# Pairing a minibinder with the edge of a β-sheet

How do you hold on to a surface that asks for several kinds of chemistry at once? The site before us has β-strands with backbone groups available for hydrogen bonding, hydrophobic side chains beside them, and a scattering of acids and lysines. A binder has to cover the greasy parts while giving the polar ones something in exchange for the water they lose.

Our target is a molybdenum-pterin binding domain-containing protein from Aquificota.

Here is its sequence: MNKIRGIIVNIESSENVSLVEVDTPVGKICSVVIETPETADYLKKGNEVYVLFKETEVSVGKNFSGEISLRNRVECIVKEIQKGKILSRIVLQSDGEDIVSVITTRSAERMNIQKGDNVTAFIKTNEVSLMEIVNGQ

And here is our starting minibinder, 94 residues long: MIEEYARRAQDELRRRGIPFRVEREEDGDDTTVYIHAFNTKKNEPVRLEIEELVDDDGEIIIIIRYRSETLDSSRAYLSLEAFDRALKNFLALL

Predicted starting complex, target first:
């Protein structure tokens, strides 16, 4: 599980749903929540939250150009590769933060992902969870 | 811990008279609880997914995912109290 601390910088709401932008050490990360500032006290600009997303929900692009609908994009350097028979675990780093991706070994080999590569991590907005930070924690 | 969160969600659905079905998936010691309901406003099925994960610091985190054809969203909770406050927001869609 990837877990990164950040600060809420923007909230766009419609009915019961909000698009939340969180400023983190790895850049802005967006999440969709079924809450609004009127229904959830933690949804305020300036509040701290954790941003969470599964390792299997992190896609990796190498030499990517063009346009893609995935809104969360993090520029990374490959720190470590742990190849399995079917799945490979890739540790990425952005501004001192680790981001872990799990992709198929076939994909990792086809892309020739190597330690030290510059890559882009992609995470869908709906795969990002927000977690309140309790007072003093 | 997951069962307490699942129980709370089911109790609230019952209190509101909202029909639901529960399904459990076991993978070793890991349990995922699925609660199947219906969004009457959008006329579509909905699945709440409740899952327990442990972070790198050993903290137990509960992930709740709302899945439908038109909306897919997730939240994370460290305590039942935080979940209970937020549960009303999930159920307002049903």
């Amino acid at each position: 599980m990837n877990k990164i601390r950040g600060i809420i910088v923007n909230i766009e709401s419609s009915e019961n749903v909000s698009l939340v932008e969180v400023d983190t050490p790895v850049g802005k990360i967006c999440s969709v929540v079924i809450e609004t500032p009127e229904t959830a006290d933690y949804l305020k600009k300036g509040n701290e939250v954790y941003v969470l997303f599964k390792e299997t929900e992190v896609s990796v692009g190498k030499n990517f150009s063009g346009e893609i609908s995935l809104r969360n994009r993090v520029e990374c350097i490959v720190k470590e590769i742990q190849k399995g028979k079917i799945l490979s675990r890739i540790v990425l780093q952005s501004d001192g933060e680790d981001i872990v991706s799990v992709i198929t070994t076939r994909s990792a080999e086809r892309m020739n992902i190597q330690k030290g590569d510059n890559v882009t991590a992609f995470i869908k907005t709906n795969e990002v969870s927000l977690m309140e930070i309790v007072n003093g924690q | 811990m997951i069962e307490e969160y699942a129980r709370r969600a089911q109790d609230e659905l019952r209190r509101r008279g909202i029909p639901f079905r529960v399904e459990r998936e076991e993978d070793g010691d890991d349990t995922t609880v699925y609660i199947h309901a219906f969004n009457t406003k959008k006329n579509e099925p909905v699945r709440l997914e409740i899952e327990e994960l442990v972070d790198d610091d050993g903290e137990i985190i509960i992930i709740i995912r709302y899945r439908s054809e038109t909306l897919d969203s997730s939240r994370a909770y460290l305590s039942l109290e935080a979940f209970d406050r937020a549960l009303k927001n999930f159920l307002a869609l049903l």

Every structure and outcome we discuss is a computed prediction, untested by experiment.

Let's get our bearings. The binder's fifth strand lies along the target, with its third and fourth strands and second helix adding contacts. At each step we mutate the current lead, meaning the best design so far, and compare the variant with it. Mutations always refer to the binder.

## 1. S73M

We begin on the fifth strand, where S73 hydrogen-bonds to the backbone of target V32 and rests against target I34. Under S73M, the predicted affinity moves downward.

The variant cannot be placed on the target with confidence, so we have no new contacts to inspect. Methionine is longer and lacks the hydroxyl, which may make it a poor fit so close to the target's backbone. We keep serine.

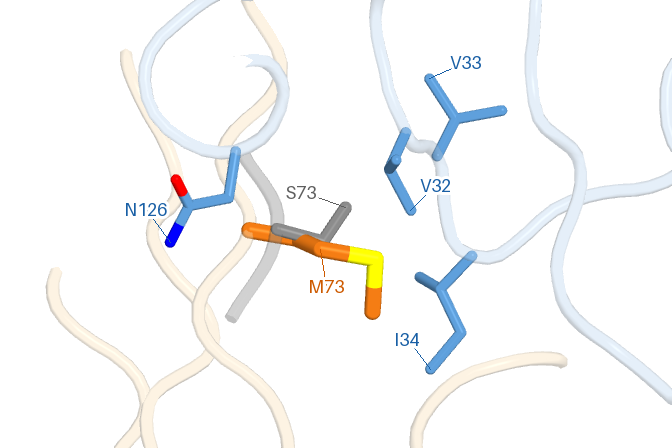
S73M near target V32, V33, I34 and N126, with the old side chain in gray, the new one in orange and target residues in blue. Dashes in these pictures mark polar contacts in a single prediction; the text goes by what most predictions agree on, which may be fewer bonds.

## 2. N89Q

Over on the second helix, N89 lies against target E35 and hydrogen-bonds to target T39. Introducing N89Q leaves the expected affinity essentially unchanged.

Glutamine keeps both interactions and also packs against T39. Apparently the amide can do the same job from one methylene farther out. With nothing gained, asparagine stays.

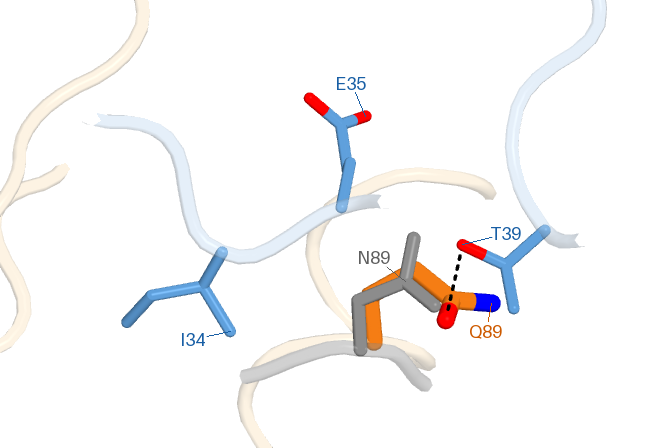
N89Q beside target I34, E35 and T39.

## 3. A76P/N89S

Now a pair, A76P/N89S. On the fifth strand, A76 touches target L52 and M131 and shares a backbone hydrogen bond with target L130, while N89 meets target E35 and T39. The computed verdict is that the pair is detrimental.

Proline contacts target L52, S129, L130 and M131, but it has no amide hydrogen, and the backbone bond disappears. S89 only grazes target I34 and E35. Binder I61 also loses target L52 and M131, and binder R75 loses target V33. Broken strand pairing is a plausible cause, though we cannot separate the two mutations. Neither is kept.

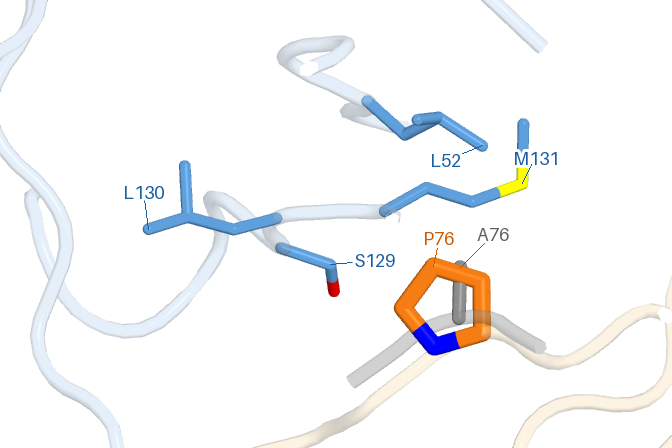
A76P among target L52, S129, L130 and M131.

## 4. L93Y

L93, on the second helix, sits against target N16 and I34. As for L93Y, the binder is predicted to bind about as well as before.

Tyrosine keeps those neighbors and reaches target V17 too. There seems to be room for a ring here, but little reward for it, so the starting design remains the current lead.

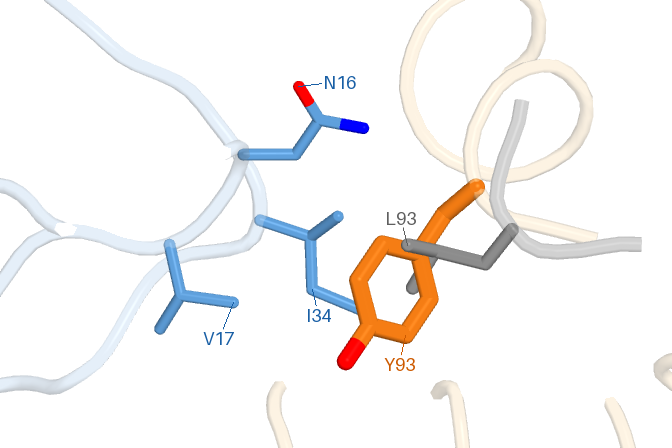
L93Y with target N16, V17 and I34.

## 5. L78A

In the loop after the fifth strand, L78 leans on target M131. Under L78A, the modelled affinity moves upward.

Alanine hardly reaches M131, so the contacts do not explain the gain. Perhaps leucine's bulky hydrophobic side chain is awkward to accommodate in this loop. We carry L78A forward in the current lead.

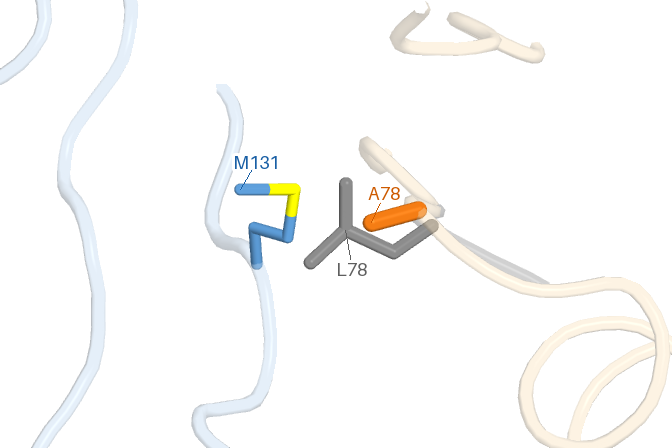
L78A next to target M131.

## 6. D72L

D72, on the fifth strand, hydrogen-bonds to target N126 but sits near another negative charge, target E127. Introducing D72L decreases the predicted affinity.

Leucine lies against N126 and now hydrogen-bonds to it only through backbone. Binder R65 loses its salt bridge to E127 and ends up near the positive target K54, while binder I63 and S74 gain packing with target M1 and S129, respectively. The aspartate's polar interactions may be worth more than the repulsion costs, and we keep it.

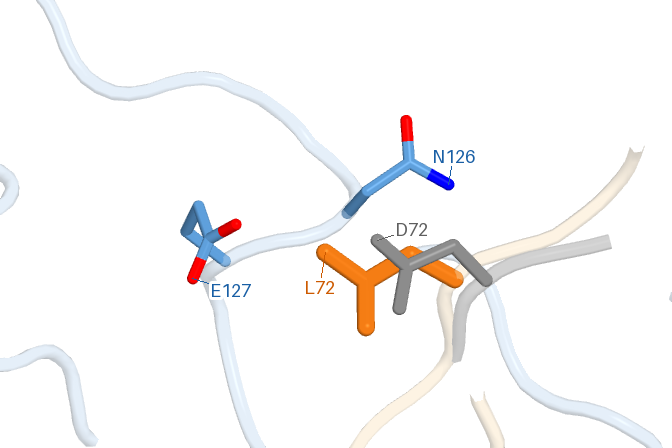
D72L beside target N126 and E127.

## 7. D72S/D84E

D72S/D84E changes that same partner of target N126, along with D84, a residue on the second helix with no lasting target contact. The predicted verdict is that the pair is inconsequential.

Serine hydrogen-bonds to N126 and packs against it, and E84 stays out of the interface. Binder R65 again leaves target E127 for the vicinity of target K54, but this time binder R67 takes up the salt bridge. The preserved hydrogen bond and the replacement bridge may explain the tolerance. The current lead stands.

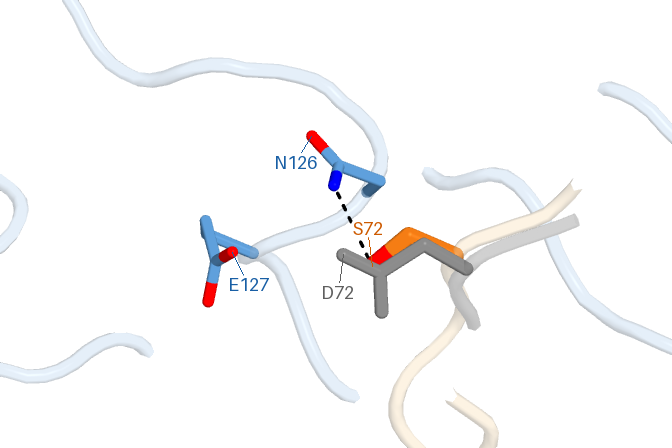
D72S beside target N126 and E127.

## 8. E69P/F90Y

E69 sits in a loop without a steady partner on the target, and F90, on the second helix, presses against target I34. With E69P/F90Y, the binder ends up binding better in the prediction.

Tyrosine still covers I34, and proline makes no steady contact, so no new interaction accounts for this. Proline might stiffen the loop, or tyrosine's hydroxyl might suit a partly exposed position. We cannot credit either alone, and both join L78A in the current lead.

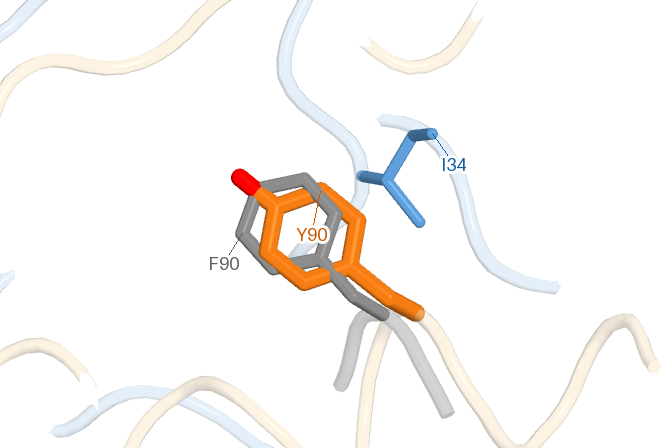
F90Y against target I34.

## 9. N89H

We return to N89, with its packing against target E35 and its hydrogen bond to target T39. Under N89H, the computed affinity falls.

Histidine touches target I34, E35 and T39, and its hydrogen bond goes to the backbone of T39. Binder I63 also picks up target M1. Notice that broader contact need not help. Since glutamine is tolerated, I would infer that an amide meets T39 more comfortably than a rigid ring does. Asparagine stays.

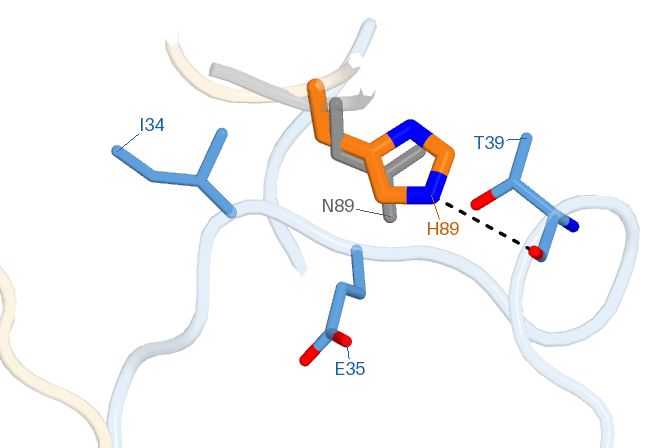
N89H near target I34, E35 and T39.

## 10. D72Y/R75K

D72Y/R75K alters two residues of the fifth strand. D72 bonds to target N126. R75 forms salt bridges with target E35 and E132, hydrogen-bonds to target Y42 and the L130 backbone, and packs among target V33, E35, Y42 and L130. Introducing the pair lowers the expected affinity.

Lysine retains both salt bridges and some packing, but neither hydrogen bond. Tyrosine lies against target N126 and E127 and shifts its hydrogen bond to E127, which loses its bridge to binder R65. Arginine's broad guanidinium probably offers more than charge, although either mutation could be responsible. We take neither.

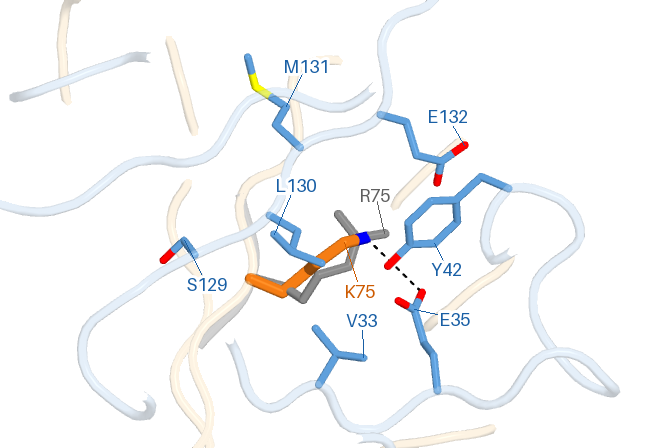
R75K surrounded by target residues including V33, E35, Y42, L130 and E132.

## 11. L93I

L93I swaps one isomer for another at the helix position that touches target N16 and I34. The modelled verdict is that it is detrimental.

Isoleucine touches the same residues, and binder I63 gains target M1, so the contacts offer no clear explanation. Leucine and the tolerated tyrosine are both unbranched at the β-carbon; isoleucine's branch there may suit the helix less well. We keep leucine.

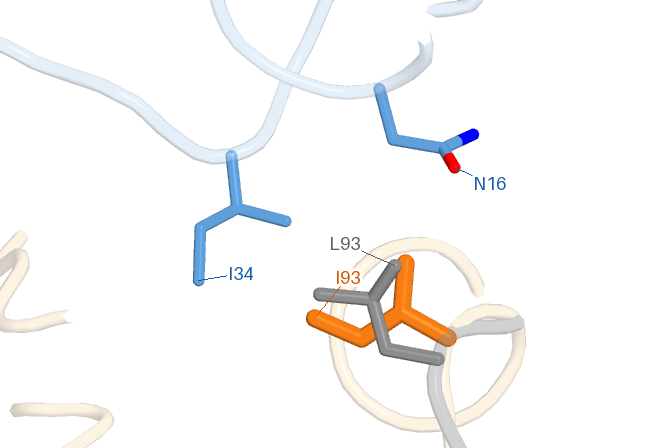
L93I with target N16 and I34.

## 12. Y77L

Y77, on the fifth strand, makes only glancing contact with target M131. As for Y77L, the binder is expected to bind better.

Leucine's contact with M131 is just as marginal. The benefit may lie in how the binder's own strand packs, but that is conjecture. Y77L joins E69P, L78A and F90Y in the current lead.

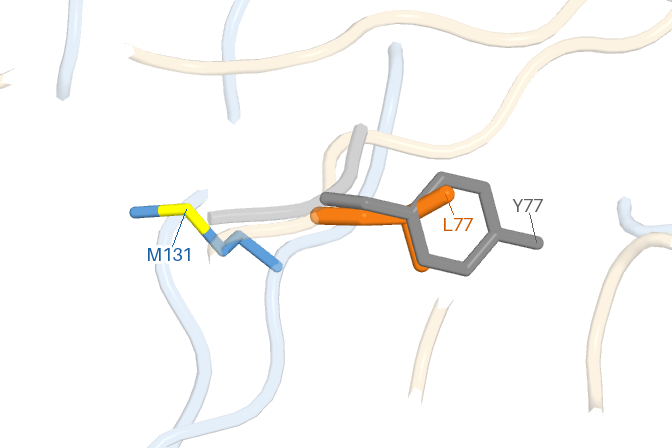
Y77L near target M131.

## 13. R65K

From the fourth strand, R65 makes a salt bridge with target E127. Under R65K, the predicted affinity moves downward.

Lysine keeps the bridge but sits close to the like charge of target K54, and binder R67 now engages E127 as well. Crowded positive charges could contribute, although step 7 tolerates a similar approach to K54. Arginine may simply have the more suitable reach and shape, and it stays.

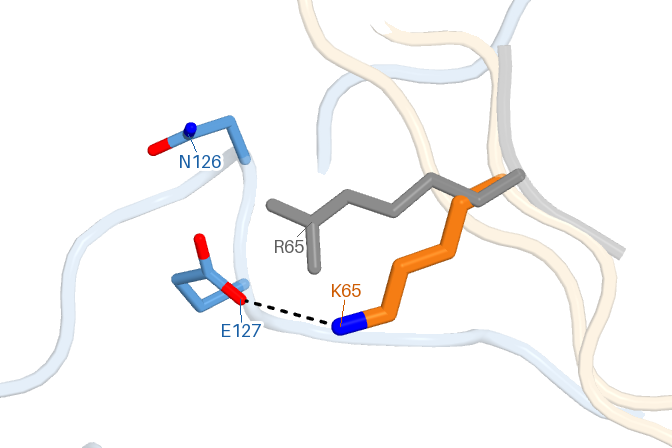
R65K near target N126 and E127.

## 14. A78N

Back in the loop, A78 scarcely brushes target M131. Introducing A78N leaves the computed affinity about where it was.

Asparagine restores packing against M131 with no evident benefit or penalty. So touching M131 is probably not what counted against leucine; its shape or hydrophobicity in this loop seems more likely. We continue with alanine.

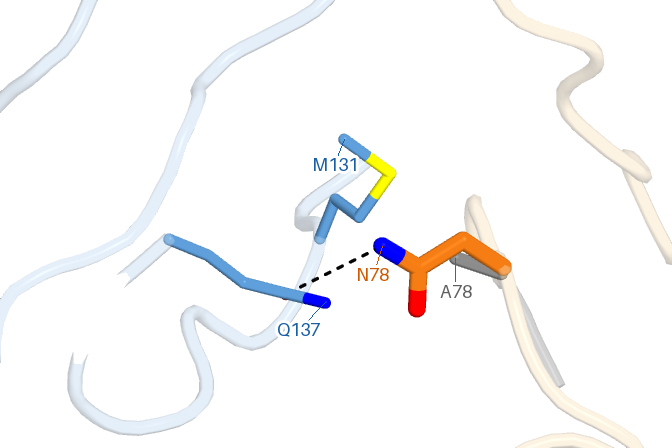
A78N with target M131 and Q137.

## 15. L53V/D72G

Consider L53V/D72G. L53, on the third strand, contacts target M1, and D72 both packs against target N126 and hydrogen-bonds to it. The prediction judges this variant detrimental.

Valine still reaches M1, whereas glycine loses the hydrogen bond and only skims target V32 and N126. Binder R67 replaces R65 at target E127, as it does in the tolerated serine variant. That casts suspicion on the missing hydrogen bond or glycine's flexibility, without clearing valine. The current lead is unchanged.

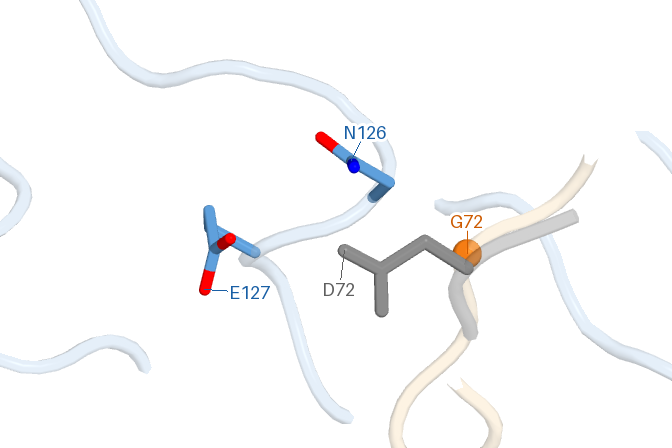
D72G beside target N126 and E127.

## 16. I50L

I50 belongs to the third strand and has no persistent contact with the target. With I50L, the binder ends up with much the same predicted binding.

Leucine finds no partner on the target either, and the fold presumably accommodates both isomers. We leave isoleucine in place.

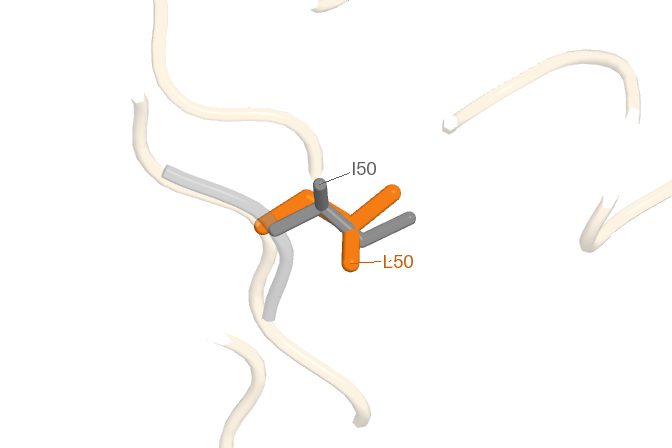
I50L, with no target residue near enough to be drawn.

## 17. P45A

P45 is also on the third strand, without a stable target contact. Under P45A, the expected affinity hardly moves.

Alanine likewise stays clear of the interface. Releasing proline's backbone constraint seems to matter little here, and the mutation is not carried forward.

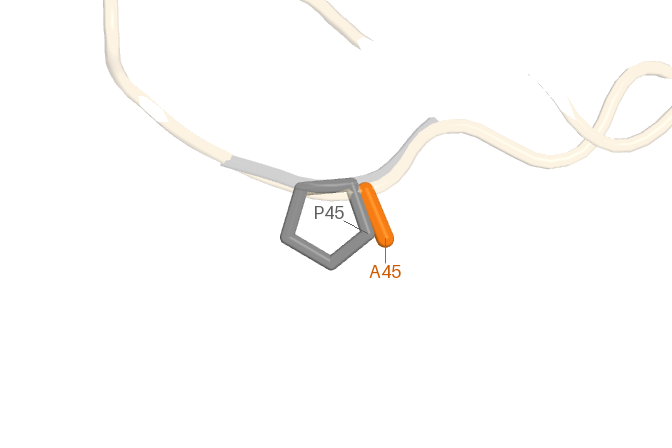
P45A, with no target residue within drawing range.

## 18. D72R/S74Y

D72R/S74Y replaces two small polar residues on the fifth strand: D72 hydrogen-bonds to target N126, and S74 to target S129. Introducing the pair decreases the predicted affinity sharply.

No reliable arrangement of the complex emerges. You might expect arginine to suit the nearby target E127, but two large side chains may keep the strand from seating at all. We cannot apportion the blame, and we drop both.

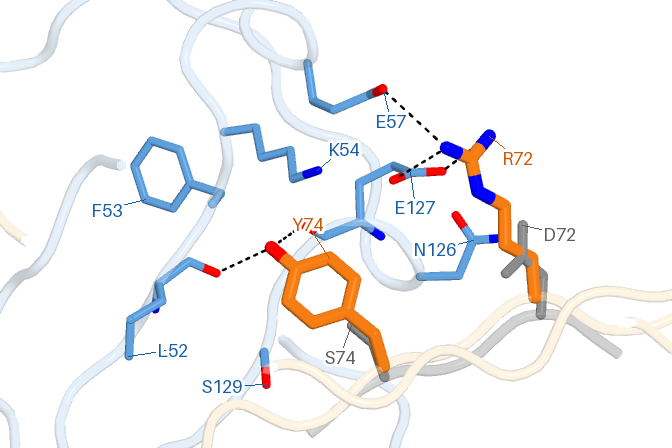
D72R and S74Y with target residues including L52, K54, N126, E127 and S129.

## 19. L71M/S73R

L71M/S73R sits on the same strand. L71 covers target V17 and I34, while S73 touches I34 and bonds to the backbone of target V32. The computed verdict is that the pair is strongly detrimental.

Methionine keeps I34 but loses V17. Arginine lies against V32 and I34 without the hydrogen bond. Taken with S73M, this suggests that position 73 needs a small hydrogen-bonding side chain, though L71M may share the cost. Neither is kept.

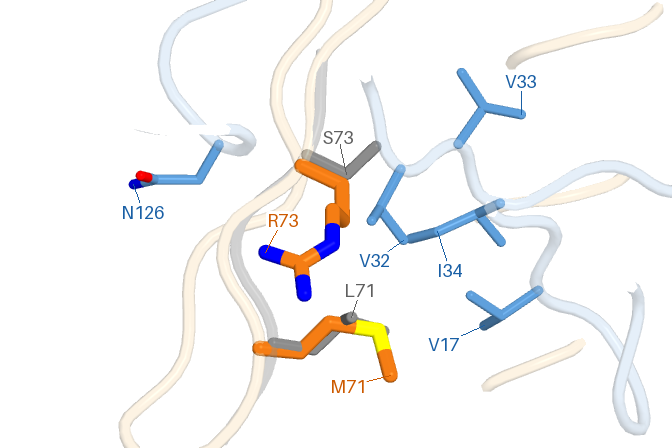
L71M and S73R with target V17, V32, V33, I34 and N126.

## What this target wants from a binder

Our best design carries E69P/Y77L/L78A/F90Y. It is predicted to bind far better than the start, with a confidently modelled interface.

Here is its sequence: MIEEYARRAQDELRRRGIPFRVEREEDGDDTTVYIHAFNTKKNEPVRLEIEELVDDDGEIIIIIRYRSPTLDSSRALASLEAFDRALKNYLALL

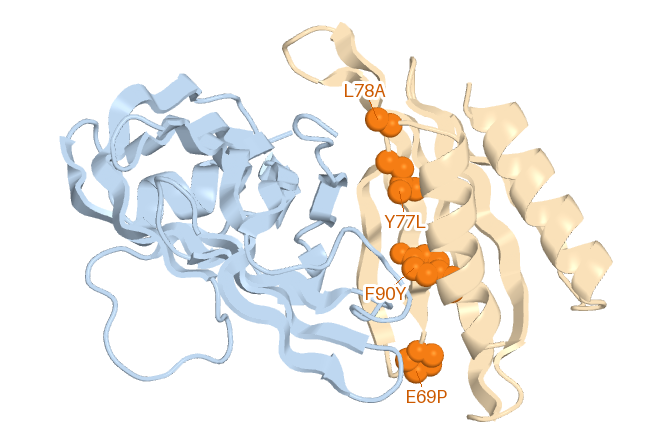
The whole final complex, with the target in pale blue, the binder in pale orange and side chains that differ from the start as orange spheres.

The gains all come from the margins of the interface, and none adds a new target contact. There, the predictions favor leucine at binder position 77, alanine or asparagine over leucine at 78, and P69 together with Y90.

At the center, they favor preserving the binder's fifth strand. That means a small polar residue at 72 to bond with target N126, serines at 73 and 74 for target V32 and S129, arginine at 75 between target E35 and E132, and alanine at 76 with its backbone free to pair with target L130. The evidence for positions 74 to 76 comes only from paired mutations, so hold it more loosely.

Around that strand, the favored design covers target I34 with binder Y66, L71, Y90 and L93, and meets the target's M1, L52 and M131 with binder L53 and I61. Binder E51, D55 and R85 answer the charges of target K54, K3 and E132, though no step tests them. The predictions prefer arginine to lysine at binder position 65, an amide to histidine at 89, and leucine or tyrosine to isoleucine at 93.

Above all, they advise against bulky replacements at binder positions 72 to 74, proline where the backbone must donate a hydrogen bond, and trading a well-placed polar interaction for extra packing.